# Fitting a minibinder to the strands and loops of a spore coat protein U domain

A protein surface made of short strands and loops poses an awkward chemical problem. Its exposed backbone and polar side chains already hydrogen bond with water, so a binder must replace the bonds it displaces while also fitting against the greasy patches between them. Here that surface belongs to a spore coat protein U domain-containing protein from Alphaproteobacteria, and its partner is an 83-residue minibinder.

Target sequence: MQLSKVAALALIASCPSLLSVSRAAAVSECSISGTLADWGENSTADIDLTSGGSCQLPIKIRGTVSGSDISQKPSHGKLKRLNLSTFEYKAKAKYKGSDTFAIKATGQGPTASGTSVITVHATIK

Starting binder: ELEIELKDDYIEIRVNGQTFRFRKPNGDFTVDEIDNFVSQVLKKTKLDLVLEGVSQYEEENETIYNLWFDNGRTAKLIAPKSQ

Predicted complex (target, then binder):
């Protein structure tokens, strides 16, 4: 019986730690923290990255994301949607300081459904 | 160190030389199934790491799962669809 046709590799989205895998991608080290929320609740997240670095930001609300958009553009970087559940922030080269942006998401989960705004505060070193 | 791999009909977690598998015929894993399995493995292996949540999004050719942990790290699982 054929049990597997395609393997999908999951990488733990951690900095170059014990894995020691050399990734040539342009993605910089990014630390993400924030308050957990449910659908219908607004929340915040904090990211730390270096000048010119990139950070992939999943929508951290349990369940299924059914819609998403940028509700506040950053002032010192670029924000783009990679898919409905994931955004990418790239800080301007040579900028050090803070930035703020927001993502509006709609979805459903085990306890709630609705629209949530996630406000992200970036510290760029 | 934690590695998570998604295959057609099972999820595999490798941690400190141990391998754990959750097998589901025909795949199609739900966010609850992923959350439960990963959380059980973290508890069983006594890692100082808590899975705070799992989300998913369907695309034309793949399903994307995002996992986030209490140390601020995230993981992305991609289940490509067959042609």
């Amino acid at each position: 019986m054929q049990l597997s046709k395609v393997a999908a590799l999951a990488l733990i989205a951690s900095c170059p730690s014990l894995l020691s895998v050399s990734r040539a991608a342009a993605v910089s080290e990014c630390s993400i923290s924030g308050t957990l929320a449910d659908w219908g609740e607004n929340s915040t997240a904090d990211i730390d990255l270096t000048s010119g670095g990139s950070c992939q930001l999943p929508i951290k609300i349990r369940g299924t994301v059914s819609g998403s958009d940028i509700s506040q553009k950053p002032s010192h970087g670029k924000l783009k949607r990679l898919n409905l559940s994931t955004f990418e922030y790239k800080a301007k080269a040579k900028y050090k300081g803070s930035d703020t942006f927001a993502i509006k998401a709609t979805g459903q989960g085990p306890t709630a459904s609705g629209t949530s705004v996630i406000t992200v505060h970036a510290t760029i070193k | 160190e934690l590695e998570i791999e998604l295959k057609d009909d099972y999820i595999e977690i490798r941690v400190n030389g141990q391998t754990f598998r959750f097998r589901k015929p025909n795949g199609d894993f739900t966010v609850d199934e992923i959350d439960n399995f990963v959380s059980q493995v973290l508890k069983k292996t006594k890692l100082d790491l808590v899975l705070e949540g799992v989300s998913q999004y369907e695309e034309e050719n793949e399903t994307i799962y995002n996992l986030w942990f209490d140390n601020g790290r995230t993981a992305k699982l991609i289940a490509p669809k067959s042609q």

Every structure here is computed, and every verdict on binding is a prediction from a modeled interface rather than a measurement. Each round makes one or two swaps in the parent sequence, meaning the best design so far. The starting binder has no reliably predicted position on the target.

## The binder's sheet and its surroundings

In round 1, E52Y underperforms in silico and is dropped. It trades a carboxylate on the binder's fourth strand for an aromatic ring, but neither version docks convincingly, so no contacts explain the decline.

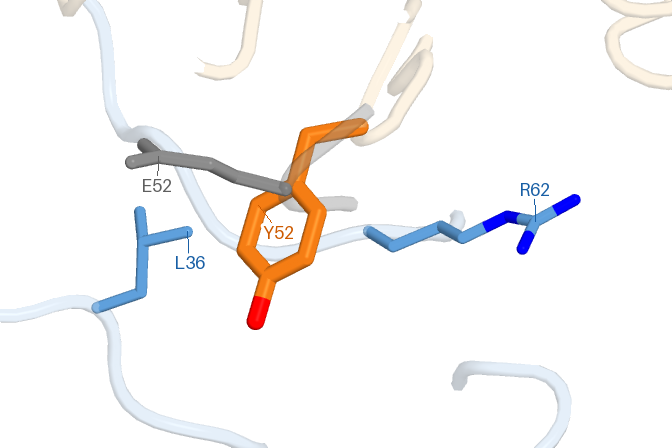
E52Y near target Leu36 and Arg62, with the old side chain in gray, the new one in orange and target residues in blue. In every panel, a dashed line is a polar contact in that particular model; a bond that most other predictions lack is treated as absent in the text.

Round 2, E5Q+D9A, comes out about level with the parent sequence. Removing negative charges from the binder's first strand and a loop leaves its placement uncertain, and neither swap stays.

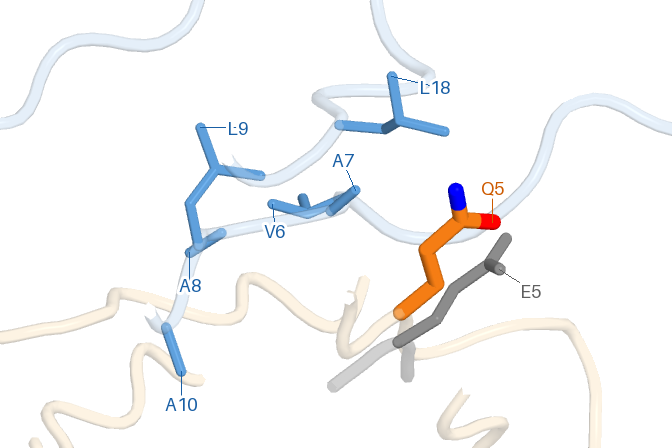
E5Q with target Val6, Ala7, Ala8, Leu9, Ala10 and Leu18.

Round 3 brings A75V, which outperforms in silico and is carried forward. The binder now has a credible docking position, although its Val75, on the sixth strand, makes no lasting target contact. Valine suits β-strands better than alanine and may steady the sheet, but the contacts themselves offer no explanation.

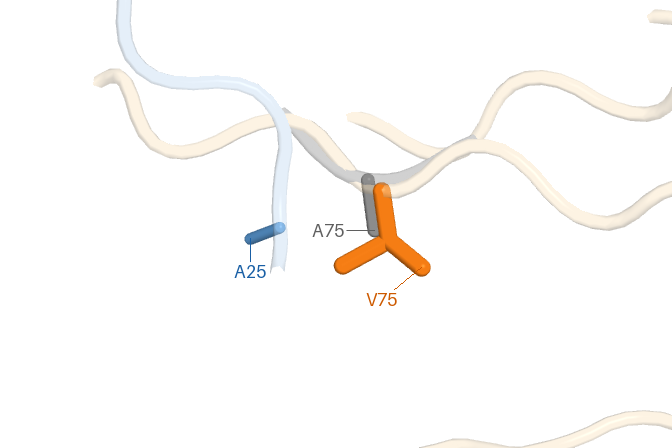
A75V near target Ala25, with the old binder laid onto the new pose.

With E33Y+W68D, round 4 is expected to give a much weaker binder, and the pair is discarded. In the parent sequence, Glu33 on the first helix has no regular target partner, while Trp68 on the fifth strand lies against target Leu36, Lys60, Ile61 and Arg62. The variant no longer docks reliably. Trading that broad ring for a small acid is the likelier cause, though the swaps are not separated.

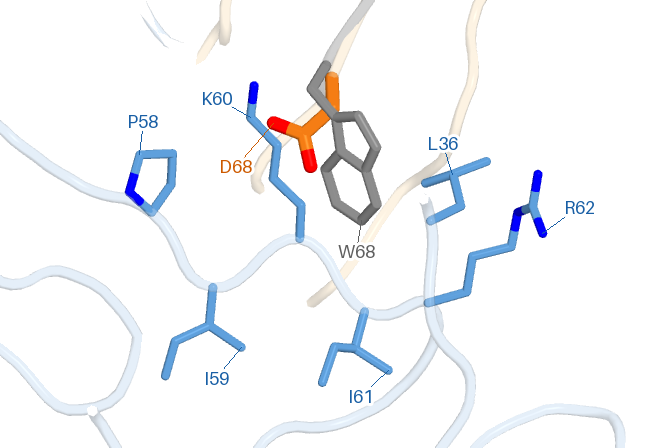
W68D laid onto the earlier design's pose, with target Leu36 and Pro58 through Arg62.

P25E, in round 5, makes little predicted difference and is not adopted. The binder shifts, but neither proline nor glutamate in this loop holds on to the target.

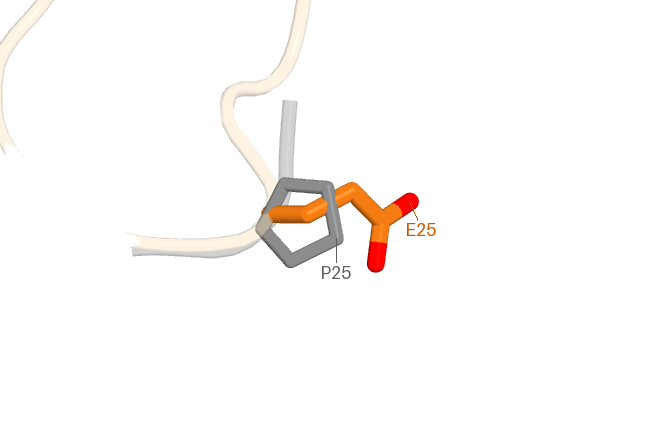
P25E, with no target residue close enough to draw.

Round 6, E3H+G53Q, underperforms badly in silico and is set aside. Binder Glu3 has no consistent contact and Gly53 only grazes target Arg62, yet the variant loses its defined placement. Such sparse contacts cannot tell us which swap is responsible.

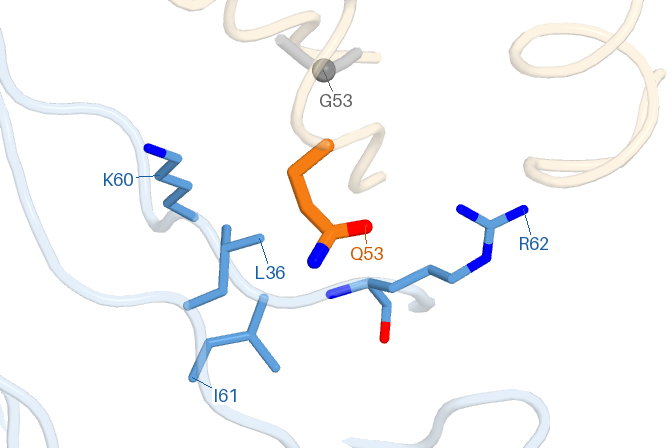
G53Q with target Leu36, Lys60, Ile61 and Arg62.

In round 7, R14H+Y57F roughly ties with the parent sequence, which stays. Binder position 14 engages nothing steadily in either form. On the fourth strand, Tyr57 rests against target Asn83, Leu84 and Ser85 and hydrogen bonds to Asn83. Phenylalanine loses the bond but keeps the packing and adds target Val65 as the binder moves, suggesting that the hydroxyl is dispensable or its loss is offset.

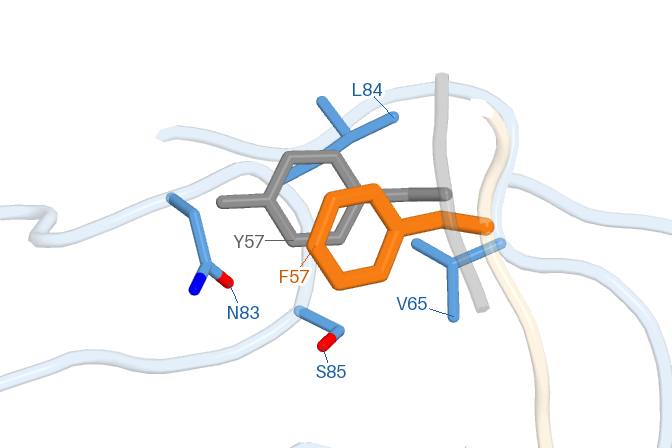
Y57F with target Val65, Asn83, Leu84 and Ser85.

Round 8's E12D+K76L is expected to be a far weaker binder and goes no further. Neither Glu12 on the binder's second strand nor Lys76 on its sixth has a persistent target contact beforehand, so the loss of reliable docking is unexplained.

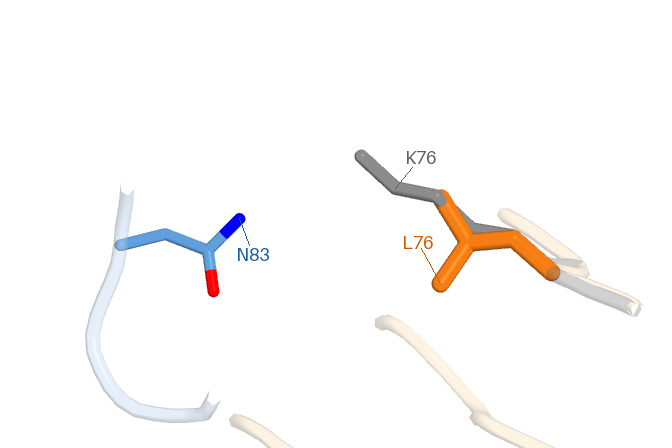
K76L near target Asn83, with the variant laid onto the earlier design's pose.

## Along the fourth and fifth strands

Round 9, S55N, outperforms by a wide margin in silico and becomes the parent sequence. Binder Ser55 only brushes target Ile59, Ile61 and Gly63. Asn55 hydrogen bonds to the backbone of target Ile59 and Ile61 and nestles against Arg62, Gly63 and Val65. Its amide reaches farther than a serine hydroxyl and has separate donor and acceptor groups, which probably suits this loop's exposed backbone. As the binder resettles, its Tyr57 gains contact with target Val65 and its Val31 leaves target Gly63.

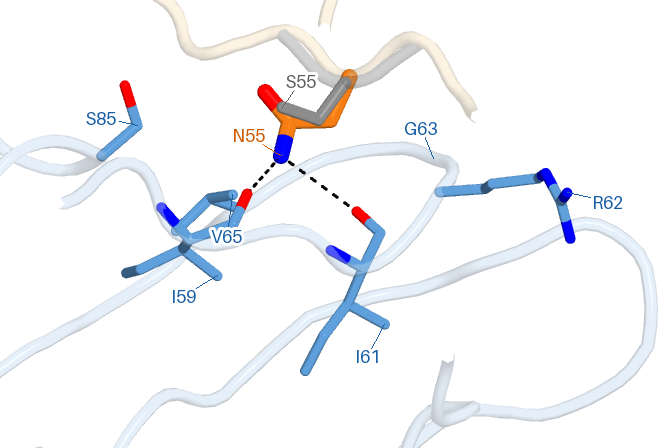
S55N with target Ile59, Ile61, Arg62, Gly63, Val65 and Ser85.

In round 10, P25E+Y57S is expected to be a stronger binder, and both swaps are kept. Binder Ser57 gives up much of the tyrosine's packing and its bond to target Asn83, but still touches Leu84 and hydrogen bonds to Ser85. In the adjusted complex, binder Glu59 meets target Asn83 and bonds to the Leu84 backbone, while binder Asn66 bonds to the target's Ser85 backbone.

A smaller residue may let these neighbors approach. Binder Glu25 still has no steady contact and was neutral alone in an earlier background, which points toward Y57S without proving it.

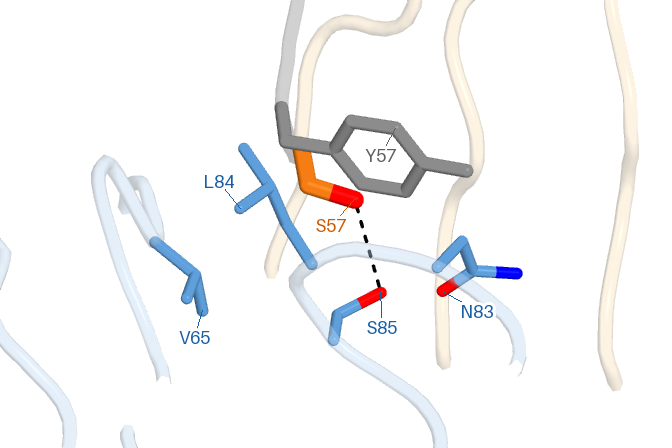
Y57S with target Val65, Asn83, Leu84 and Ser85.

K7D+W68E underperforms heavily in silico in round 11 and is rejected. Binder Lys7 has no stable contact to lose, whereas Trp68 covers target Lys60, Ile61 and Arg62. An acid might seem a natural partner for those basic residues, yet docking becomes uncertain. Their long hydrocarbon stems may favor a ring, although K7D could share the blame.

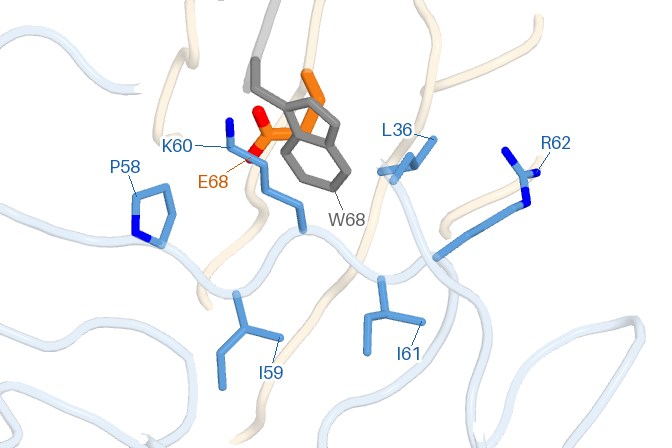
W68E with target Leu36 and Pro58 through Arg62.

## Across the sheet, from the first strand to the sixth

Round 12, E5L+K7I, leaves predicted binding about where it was, so the parent sequence stands. Despite some movement of the binder, its position 5 just skims target Ala24 before and after, and position 7 remains unengaged. The greasier first strand apparently finds little to grip.

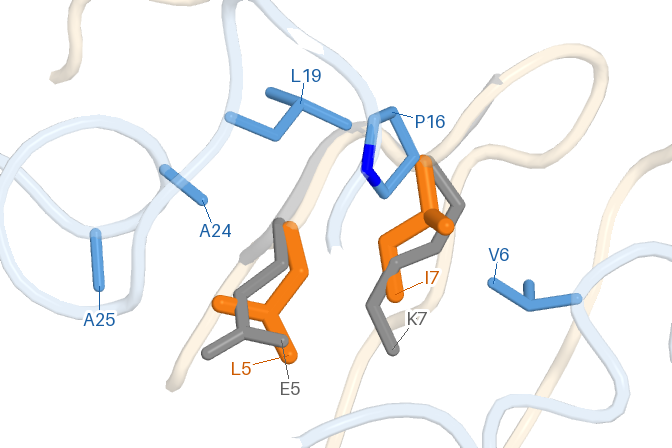
E5L+K7I with target Val6, Pro16, Leu19, Ala24 and Ala25, the old binder laid onto the new pose.

Round 13 pairs S57Q+W68E, and the expected result is a much weaker binder that is not retained. The swaps replace both the serine bonded to target Ser85 and the ring lying over target Lys60 through Arg62, and no dependable docking remains. Either could matter, but every variant with an acid at binder position 68 has fared this way.

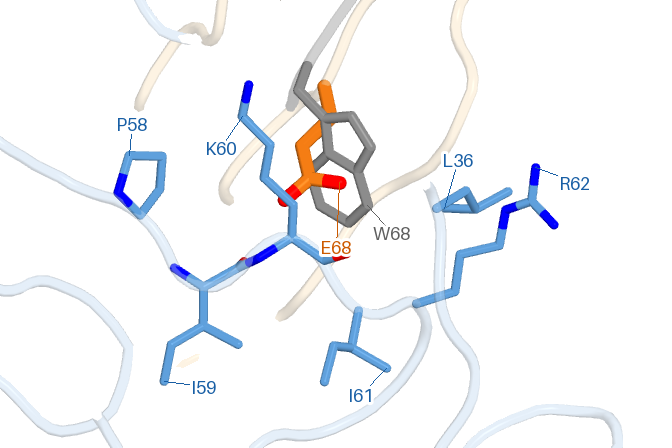
W68E laid onto the earlier design's pose, beside target Leu36 and Pro58 through Arg62.

In round 14, G53E+Q56T underperforms in silico and is left behind. Where binder Gly53 hardly reached target Arg62, Glu53 forms a salt bridge with it, bonds to its backbone and lies along Lys60 through Arg62. Binder Thr56 preserves glutamine's backbone pairing with target Gly63 and Val65 and its contact with Thr64.

The binder also moves: its Asp32 and Asp35 gain salt bridges to target Arg62, and its Glu52 meets target Lys60. In exchange, backbone-mediated bonds from binder Glu52 to target Arg62 and from binder Asn66 to target Ser85 disappear, and binder Asn55 leaves target Gly63. Salt bridges compete with water and may not repay those losses.

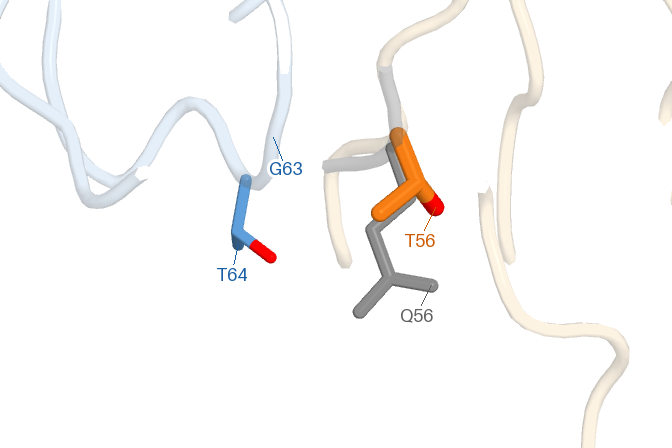
Q56T with target Gly63 and Thr64.

Round 15's T19I+K76M outperforms the parent sequence in silico and replaces it. Binder Lys76 had only glancing contact with target Gln56, Asn83 and Thr86. Met76 settles against Thr86, and the accompanying shift lets binder Asn66 hydrogen bond to that threonine too. A flexible, uncharged chain plausibly suits threonine's methyl group. Binder position 19 has no steady contact either way, but isoleucine could support the third strand, so credit remains with the pair.

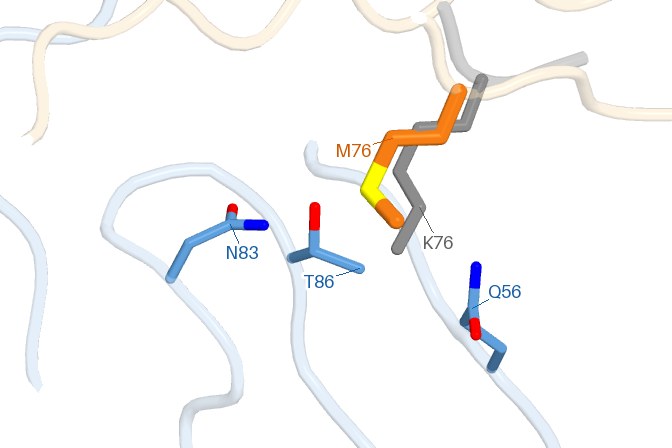
K76M with target Gln56, Asn83 and Thr86.

W68Q, alone in round 16, is expected to be a far weaker binder and is dropped. In a shifted complex, binder Gln68 bonds to the backbone of target Ile59 and still touches Lys60, but loses tryptophan's packing against Ile61 and Arg62. This swap isolates the position and suggests that a new hydrogen bond cannot replace the ring's broad surface.

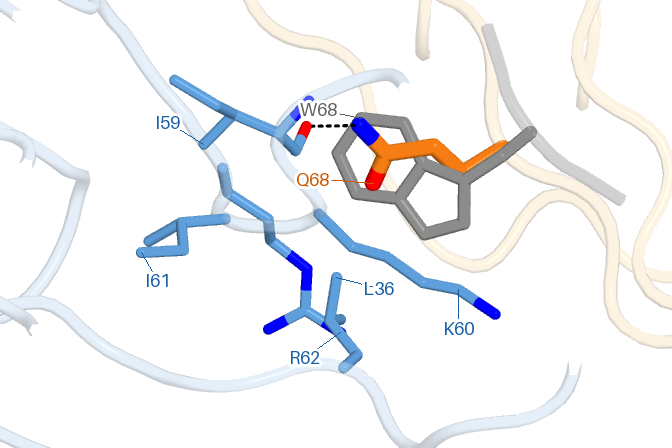
W68Q with target Leu36 and Ile59 through Arg62.

Round 17, E58Q+E59Q, performs much like the parent sequence in silico and is not kept. Binder position 58 stays at the fringe of target Leu84. Binder Gln59 still meets target Asn83 but loses the bond to the Leu84 backbone, perhaps balanced by a new bond from binder Gln56 to target Thr64 as the complex adjusts.

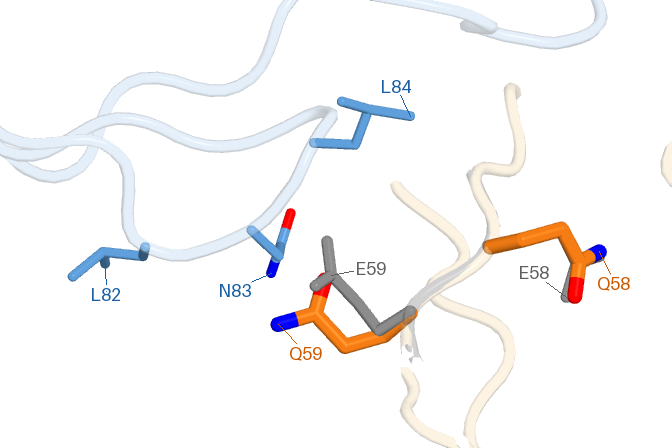
E58Q+E59Q with target Leu82, Asn83 and Leu84, the old binder laid onto the new pose.

## What this surface asks of a binder

The best design comes from round 15 and carries T19I+P25E+S55N+Y57S+A75V+K76M. It has a confidently modeled interface and is expected to be a much stronger binder than the start.

Final binder: ELEIELKDDYIEIRVNGQIFRFRKENGDFTVDEIDNFVSQVLKKTKLDLVLEGVNQSEEENETIYNLWFDNGRTVMLIAPKSQ

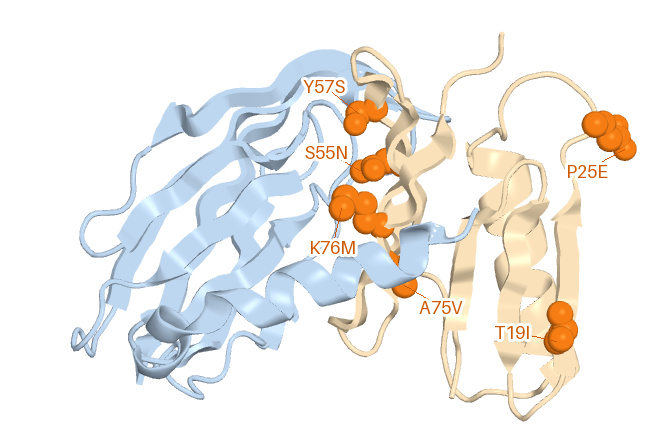
The final complex, with the target in pale blue, the binder in pale orange and side chains that differ from the start as orange spheres.

The predictions favor a binder strand that pairs with the target's backbone: binder Val54 bonds to target Gly63, and binder Gln56 to target Gly63 and Val65, with binder Glu52 bonded to target Arg62 alongside. The clearest side-chain preferences are asparagine at binder position 55, to reach the backbone of target Ile59 and Ile61, and a large aromatic surface at 68, where tryptophan covers target Lys60 through Arg62.

Facing target Asn83 through Thr86, the models favor a small polar residue at binder position 57, hydrogen bonding from Asn66, and methionine at 76, although the gains at 57 and 76 come from paired swaps. Binder position 59 appears to accept glutamate or glutamine, while binder Ile64 and Thr74 add packing against target Asn83 and Pro58, respectively.

The predictions argue against replacing binder Trp68 with an acid or an amide, and against collecting salt bridges to target Arg62 at the expense of backbone hydrogen bonds.